Reshaping a minibinder against ribosomal RNA small subunit methyltransferase G

The starting design is a helical minibinder of 72 residues with no reliably predicted way of sitting on its target, ribosomal RNA small subunit methyltransferase G from a Clostridiales bacterium. All structures and binding effects here are model predictions, and experiments might show something different.

The target sequence, possibly one domain of the protein: MNKDELNSALEVAFYENQIADLLTKRAREHLFLLADLLQQESGKYNLTAIKDTPGIIYKHFVDSLLVAEHVPGDSFLIDIGCGAGFPSLPLAIVRPDLNVTALDSVKKKISFVEKCISRLELTNVRCVCARAEKAARTVLRDSFDAVISRALAPLPVLAELSVPFVRPSGIFLAMKGPEGSSELNETRAFPKLGADIPRILTYNLRIDTQLIPRTLIITEKLGKTPDNFPRNFAQIIKKPLL

The starting binder: MLDRFEKRLERRFRKHGLKTSEARKKIKEAKEIFEKYEESDYNAEDFALDYLEDHLEELGDDEEEDIKDEFQ

Predicted starting complex, target first:
């Protein structure tokens, strides 16, 4: 796609989703390069299922940015299971006040994110290539003002992998699809992990005439996560906290 | 999907002392995890591979490359 076509598509998508104010000149330039990198590298790596331009714009860029206002100002933010850099990279681009750590266990995905950071010359993003349950037992534990995840995992699994990174008084943000409400009603994990009972926000991702329902699950960390959490991954996945 | 890598996974477990039957049991459990999460559009393959990696690590496997990186 040429630059003018991409710029026009970004403008339409951001306007329709009421985030046009996030599309500054700098953000536009960075998102263009990111889209180009995603398209170039998708044939070399199995980075993401979303490879076409409309998918990149809506399902990666816009979807990541619909929750940007919920990340506290000047946060040290970690993204658990960042994949090819989402929501990490769009957030870092439009929110230069954030200090973003992009965490994923897959080396090829982290290598791609590092390439993006270098090519876009981003100074507020770094990567950690590690499994979340192992990283949560390092100096990263209880260290972040905000923890965010769009990872494709059941809510109790995601909570155990993510909440241990949140410092007391910090927040956890789980980006979910339309089933987020039912998942939350069936999850008792948060108090066990030192977090409050979450609240849920519903919103839509608008793609042309289609409204795709989304949910954001938000909770505050009330105290440190008990030392026995996170469990090893086998325990988490076979017997999730209820 | 795990079927493509079953023999390599089995050999890696046996390198650390598991009998063939024990290695196959762990691989079967990983397939059950894959099936459990496959319909929900979760990262079922990653969950299954991370399950196996966890057990390899418990046995003292410290290979340089994660099986997810090798098998992708």
């Amino acid at each position: 796609m040429n630059k003018d076509e991409l710029n026009s598509a970004l403008e339409v998508a951001f306007y329709e989703n009421q985030i046009a104010d996030l599309l500054t000149k700098r953000a536009r330039e960075h998102l263009f390069l990111l889209a180009d990198l995603l398209q170039q590298e998708s044939g070399k790596y199995n980075l993401t299922a979303i490879k076409d331009t409309p998918g990149i714009i809506y399902k990666h860029f816009v979807d990541s940015l619909l929750v940007a206002e919920h990340v506290p100002g000047d946060s040290f933010l970690i993204d658990i299971g960042c994949g090819a850099g989402f929501p990490s990279l769009p957030l870092a681009i439009v929110r230069p006040d954030l200090n973003v750590t992009a965490l994923d266990s897959v080396k090829k995905k982290i290598s791609f994110v590092e390439k993006c950071i270098s090519r876009l010359e981003l100074t507020n993003v770094r990567c950690v290539c590690a499994r979340a349950e192992k990283a949560a037992r390092t100096v990263l534990r209880d260290s972040f003002d905000a923890v965010i995840s769009r990872a494709l995992a059941p809510l109790p699994v995601l909570a155990e992998l993510s909440v241990p990174f949140v410092r007391p008084s910090g927040i956890f943000l789980a980006m979910k699809g339309p089933e987020g409400s039912s998942e939350l009603n069936e999850t008792r994990a948060f108090p066990k992990l030192g977090a409050d009972i979450p609240r849920i926000l519903t919103y839509n991702l608008r793609i042309d005439t289609q409204l795709i329902p989304r949910t954001l699950i938000i909770t505050e960390k009330l105290g440190k996560t008990p030392d026995n959490f996170p469990r090893n991954f086998a325990q988490i996945i076979k017997k999730p906290l209820l | 999907m795990l079927d493509r890598f079953e023999k390599r996974l089995e050999r890696r477990f046996r390198k650390h002392g598991l009998k063939t039957s024990e290695a196959r049991k762990k691989i079967k459990e990983a397939k059950e995890i894959f099936e459990k999460y496959e319909e929900s559009d979760y990262n079922a393959e990653d969950f299954a591979l991370d399950y196996l990696e966890d057990h390899l690590e418990e046995l003292g496997d410290d290979e340089e490359e994660d099986i997810k990186d090798e098998f992708q």

Each step makes substitutions in the working design, the best binder so far, and is compared with it.

We begin with Y37S in the binder's second helix and D54N and E58G in its third. Without a settled pose, the old residues have no assignable partners. The variant scores below the starting design and is dropped. It too lacks a settled pose, so contacts cannot explain the difference.

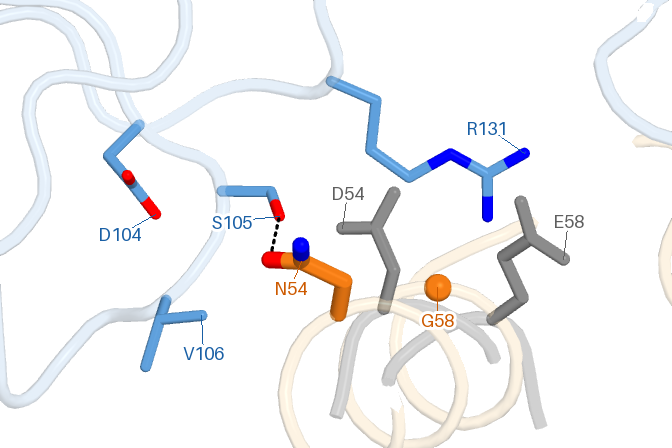
D54N and E58G near target Ser105, Val106 and Arg131, with the old binder laid onto the new pose; close-ups show old side chains in gray, new ones in orange and target residues in blue. These views use one predicted model apiece and draw its polar contacts as dashes; the text goes by what most predictions agree on, which may be fewer bonds.

Step two is D50N alone, replacing an aspartate in helix 3 with its neutral amide. This scores far above the start and becomes the working design. The binder now has a defined position, with Asn50 resting against target Arg131 and Phe233. An acid might seem the natural neighbor for arginine, but burying a charge against a phenylalanine ring is costly, and the amide probably fills the space at a lower price.

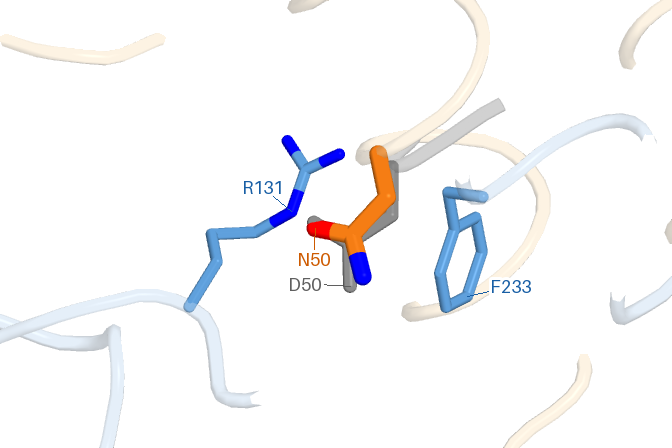
D50N beside target Arg131 and Phe233.

Step three combines F47I, N50S and E63D. Binder Phe47, in helix 3, lies on a hydrophobic target patch of Ala153, Pro154, Phe233 and Ile237. Asn50 meets Arg131 and Phe233, while the binder's loop residue Glu63 has no lasting partner. The result scores below the working design. Ile47 keeps only Phe233 and Ile237, Ser50 loses Arg131, and helix 2 gives up contacts with target Ile237 and Lys238. The smaller side chains may together fill the interface less well.

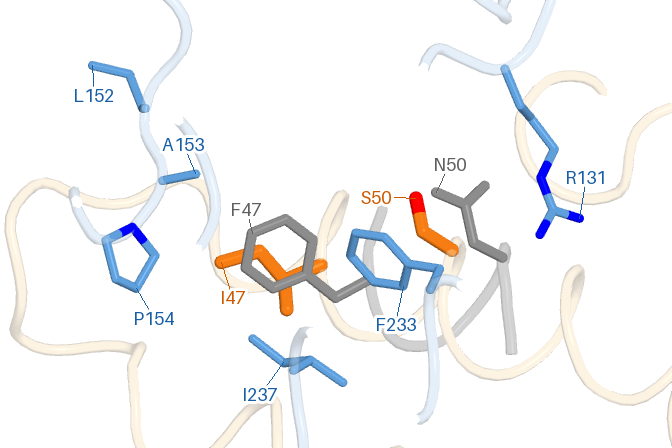
F47I and N50S among target Arg131, Ala153, Pro154, Phe233 and Ile237.

Next come F5K, F47M and Q72N. Binder Phe5 in helix 1 makes no regular target contact, Phe47 covers the hydrophobic patch, and terminal Gln72 grazes target Val106 and Lys108. The variant scores far below the working design and cannot be placed reliably. Lys5 could disturb the binder's own fold, or flexible Met47 could fit the patch poorly.

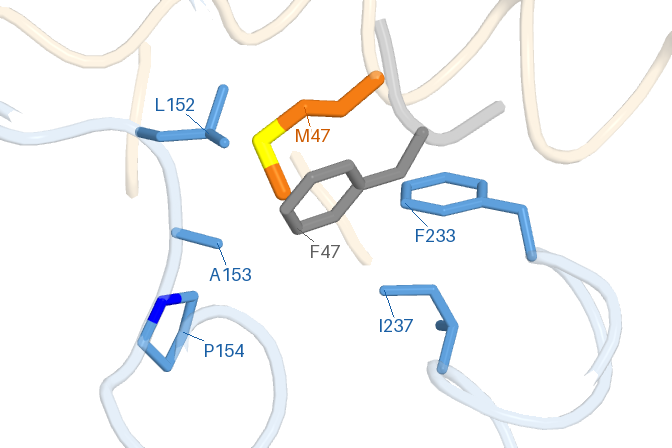
F47M with target Ala153, Pro154, Phe233 and Ile237.

Step five pairs E53M with K68Y. Glu53 in helix 3 forms a salt bridge with target Arg131, and Lys68 in helix 4 hydrogen-bonds to target Ser105. The pair scores far below the working design, and the pose becomes uncertain. A bulky ring may be a poor stand-in for lysine's slender reach to Ser105, though neither substitution is tested alone.

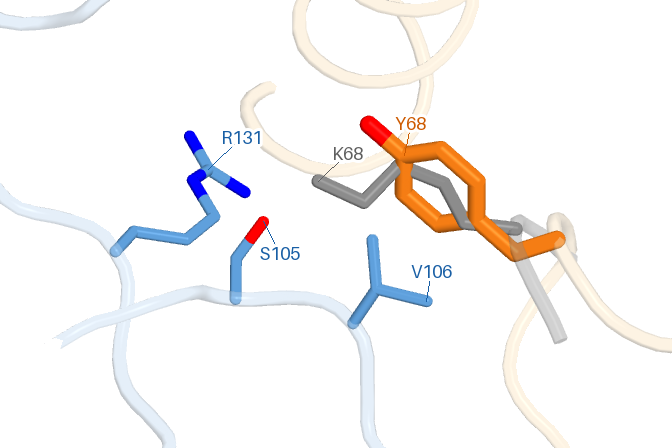
K68Y near target Ser105, Val106 and Arg131.

Step six makes Y42F, Y51D and E53I. Tyr42, in the loop before helix 3, lies along target Leu152, Ala153 and Pro154. Binder Tyr51 leans on target Ala234 and Lys238, and Glu53 pairs with Arg131. This set scores below the working design. Phe42 keeps the tyrosine's contacts, but Asp51 and Ile53 only brush their partners, and helix 4 loses hold of target Lys107. Lost packing at position 51 is a plausible contributor.

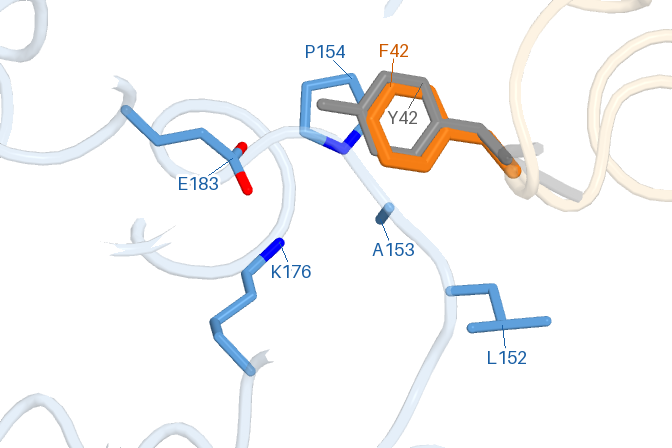
Y42F with target Leu152, Ala153, Pro154 and Glu183.

In step seven the substitutions are K36E, F47R and E57L. Lys36 in helix 2 hydrogen-bonds to the target backbone at Ile237 and Lys238, Phe47 occupies the patch, and Glu57 in helix 3 forms a salt bridge with target Lys134. Together they score far below the working design, leaving no dependable pose. A charged arginine on a nonpolar surface is one likely problem, and removing the acid beside Lys134 is another.

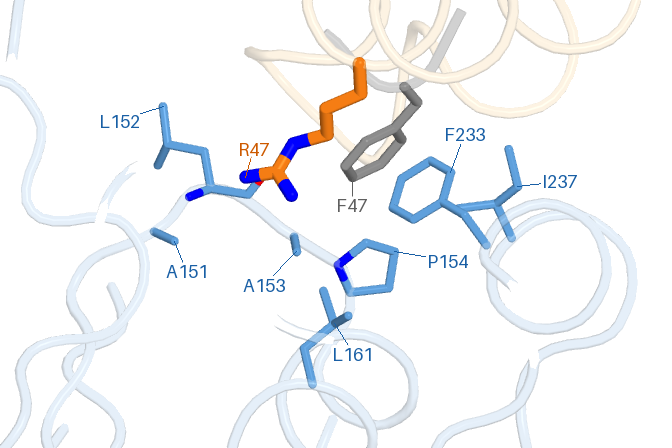
F47R, with the variant laid onto the earlier design's pose, near target Leu152, Pro154, Phe233 and Ile237.

Step eight tries K36P, F47L and E53F, changing the binder residues that meet the target backbone, the hydrophobic patch and Arg131, respectively. The variant scores far below the working design and has no settled placement. Proline lacks the backbone hydrogen that a helix needs, so damage to helix 2 is a reasonable suspicion.

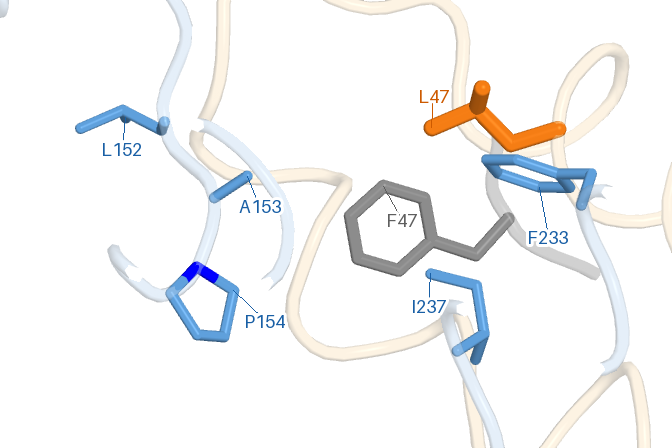
F47L amid target Leu152, Ala153, Pro154, Phe233 and Ile237.

Step nine introduces N43F, N50Y and Y51W. The binder's loop residue Asn43 touches target Leu152 and shares a backbone-to-backbone hydrogen bond with it. Asn50 sits against Arg131 and Phe233, and Tyr51 against Ala234 and Lys238. The combination scores far below the working design, with no trustworthy pose. All three side chains grow, which may crowd a close-fitting surface.

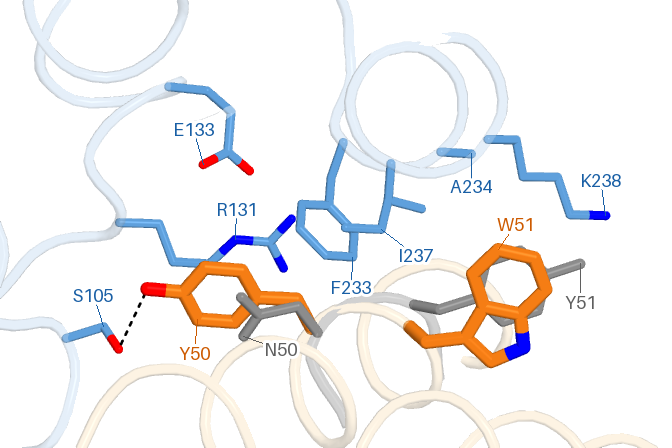
N50Y and Y51W near target Arg131, Phe233, Ala234 and Lys238.

Step ten brings F47L, E53M and D54S, all in helix 3. Phe47 covers the patch and Glu53 pairs with Arg131. Asp54 forms salt bridges with target Arg131 and Lys134, but also lies near the like charge of target Glu133. The variant scores above the working design, and all three substitutions carry forward. Leu47 retains Pro154 and Ile237, and Met53 lies against Arg131. Ser54 nestles against target Phe233 and Ala234 and hydrogen-bonds to their backbone. Binder Glu57 picks up a salt bridge to Arg131, Tyr42 reaches target Glu183 and His55 reaches Ala234, although helix 2 loses some contacts.

Trading a repulsion for backbone hydrogen bonds may drive the gain, but the credit belongs to the group. Notice that F47L and E53M each appeared in a rejected set: a poor combination does not condemn all its members.

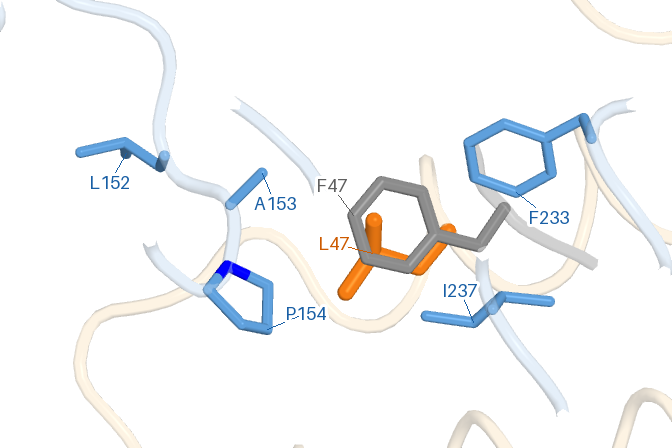
F47L with target Ala153, Pro154, Phe233 and Ile237.

Step eleven makes N43D, E57D and Q72Y. Binder Asn43 holds the backbone of Leu152, Glu57 bridges Arg131 and Lys134, and Gln72 now skims target Asn46 and Lys109. Scoring above the working design, this variant takes its place. Asp43 and Asp57 preserve the earlier interactions, Tyr72 settles on target Val106, and binder Asp66 gains a salt bridge to target Lys107. The benefit may come from firmer anchoring of the binder's C-terminal end.

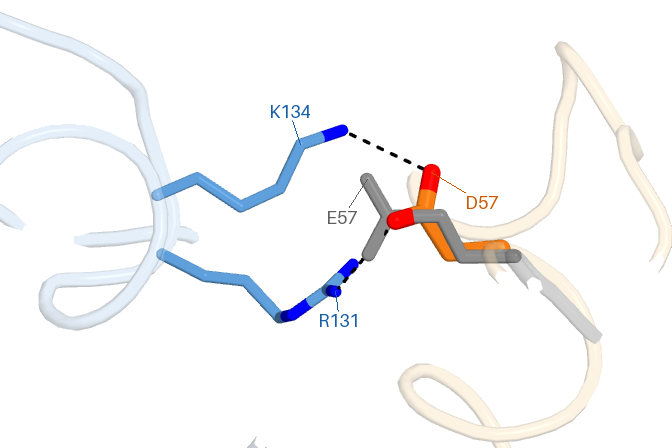
E57D beside target Arg131 and Lys134.

Step twelve is the single substitution Y37M, at a helix 2 tyrosine that rests on target Pro154 and Ile237. It scores far below the working design, and the binder no longer has a reliable pose. Here the responsible position is clear. The broad, rigid ring probably supports this part of the interface in a way that a flexible methionine cannot.

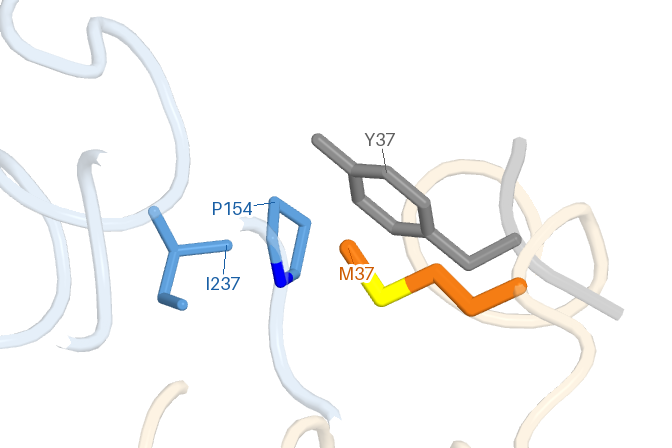
Y37M beside target Pro154 and Ile237.

Step thirteen combines E58L, E64K and K68M. Glu58 in helix 3 hydrogen-bonds to target Asn232. In helix 4, Glu64 forms salt bridges with Arg131 and Lys134, while Lys68 bonds to Ser105 and touches Val106. The result scores far below the working design. Both hydrogen bonds vanish, Met68 keeps only Val106, and Lys64 puts a positive charge beside two positive target residues. Repulsion and lost polar contacts probably add up.

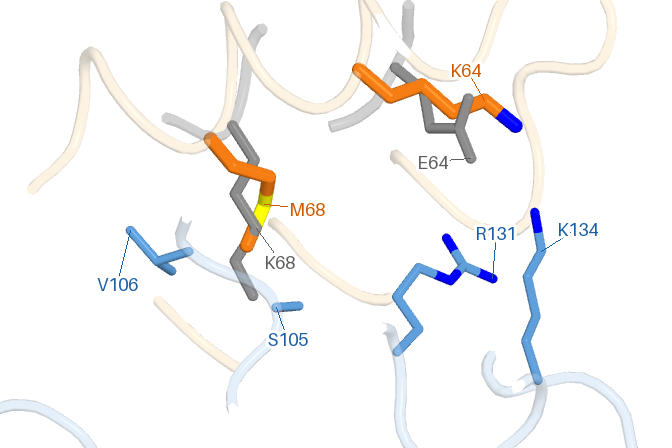
K68M and E64K with target Ser105, Val106, Arg131 and Lys134.

Step fourteen makes E64L and I67F in helix 4. Glu64 has the salt bridges just described, and Ile67 has no persistent target partner. The pair scores above the working design and is kept. Leu64 only grazes Arg131, Phe67 has no lasting target contact either, and binder Ile33 regains target Lys238. These contacts do little to explain the gain, though better packing within the binder is possible.

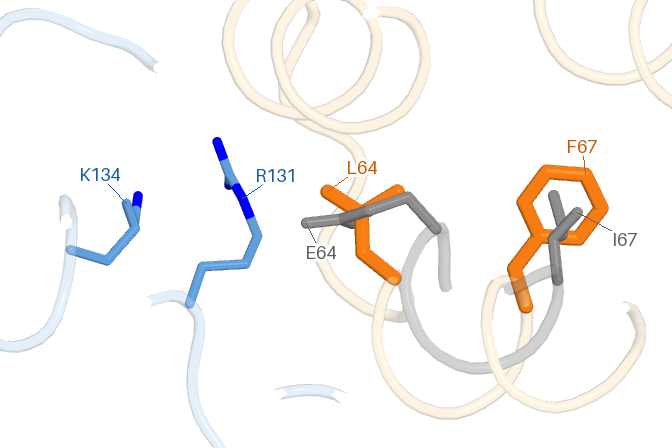
E64L and I67F, shown with target Arg131 and Lys134.

Step fifteen tries Y42T, E58D and D69A. Binder Tyr42 covers Leu152 through Pro154 and now hydrogen-bonds to Glu183, and Glu58 bonds to Asn232. Asp69 in helix 4 bonds to the target backbone at Lys107 and Lys108. This variant scores far below the working design. All those hydrogen bonds disappear, along with those of binder Ser54, and Thr42 loses Leu152. The shorter side chains seem unable to reach their partners, and alanine has no polar group to offer.

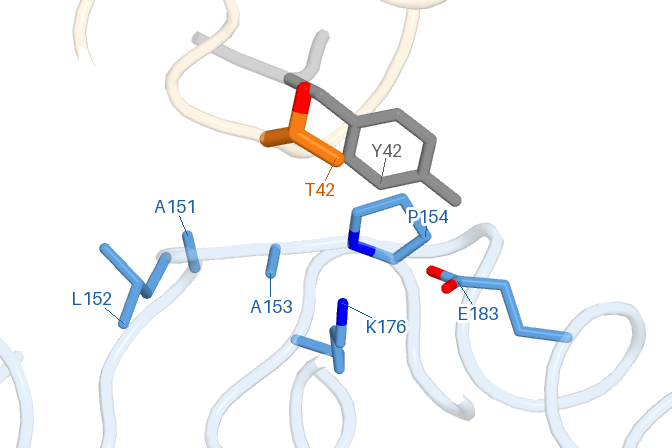
Y42T near target Leu152, Ala153, Pro154 and Glu183.

Step sixteen consists of E32G, L47Y and Y51N. Glu32 in helix 2 brushes target Lys238, Leu47 touches Ile237, and Tyr51 spans Ala234, Ile237 and Lys238. The set scores far below the working design and yields no clear pose. Glycine may loosen the helix, Tyr47 may bury a hydroxyl, and Asn51 offers much less surface than a ring; their effects cannot be separated.

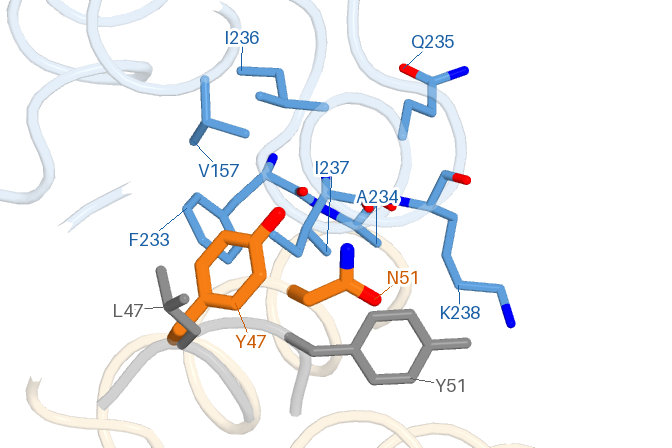
L47Y and Y51N, with the variant laid onto the earlier design's pose, near target Phe233, Ala234, Ile237 and Lys238.

Step seventeen restores two starting residues with L47F and N50D. Beforehand, Leu47 touches target Ile237 and Asn50 touches target Phe233. The variant scores far below the working design. Yet Phe47 spreads onto Leu152, Ala153 and Pro154, Asp50 still meets Phe233, and binder Asp46 gains a salt bridge with target Lys109, while helix 2 loses some packing. Given step two, the charge at position 50 is the likelier cause. Added contacts need not improve predicted binding.

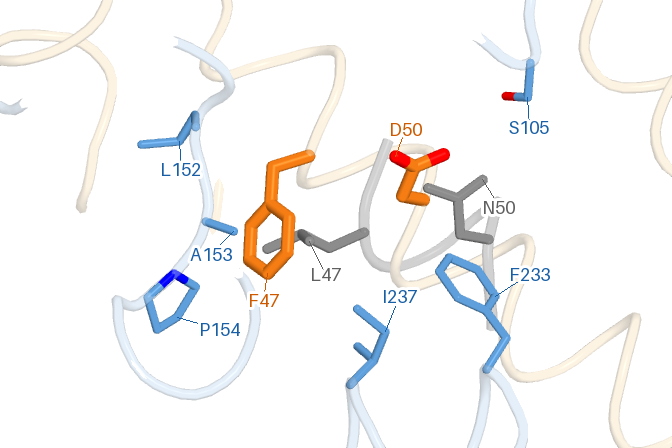
L47F and N50D with target Leu152, Ala153, Pro154, Phe233 and Ile237.

The best design overall is the one from step fourteen, carrying N43D, F47L, D50N, E53M, D54S, E57D, E64L, I67F and Q72Y. It scores far above the start and has a confidently predicted interface.

Its sequence: MLDRFEKRLERRFRKHGLKTSEARKKIKEAKEIFEKYEESDYDAEDLALNYLMSHLDELGDDELEDFKDEFY

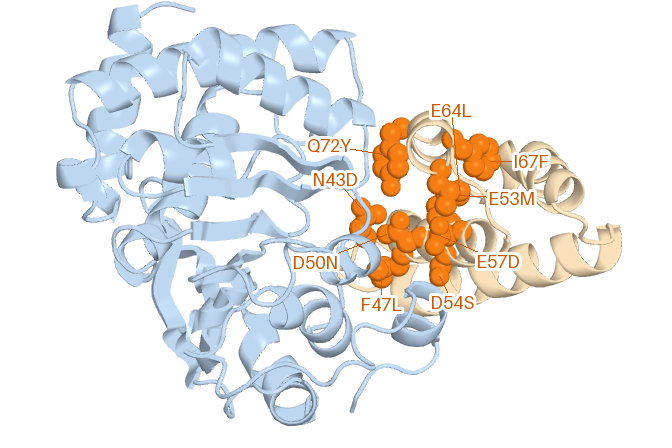
The whole final complex, with the target in pale blue, the binder in pale orange and side chains that differ from the start as orange spheres.

What does this target want? The predictions favor a binder that covers target Leu152 to Pro154, Phe233, Ala234 and Ile237 with uncharged side chains. The firmest evidence, from single substitutions, supports a neutral amide at binder position 50 and a tyrosine at 37. Grouped substitutions suggest tyrosines at 42 and 51, a hydrophobic residue such as leucine at 47, and a small serine at 54 to bond with the target backbone.

Around that center, the predictions favor matched polar partners: the binder backbone at 43 against target Leu152, an acid at 57 for Arg131 and Lys134, glutamate at 58 for Asn232, lysine at 68 for Ser105, and aspartates at 66 and 69 for the stretch around Lys107, with a ring at 72 on Val106. Acids at 53, 54 and 64 appear dispensable. They disfavor an acid at 50 and methionine at 37 and, less certainly, positive charge at 47 or 64, oversized rings at 50 and 51, shortened hydrogen-bonding side chains at 42, 58 and 69, and proline or glycine within the helices.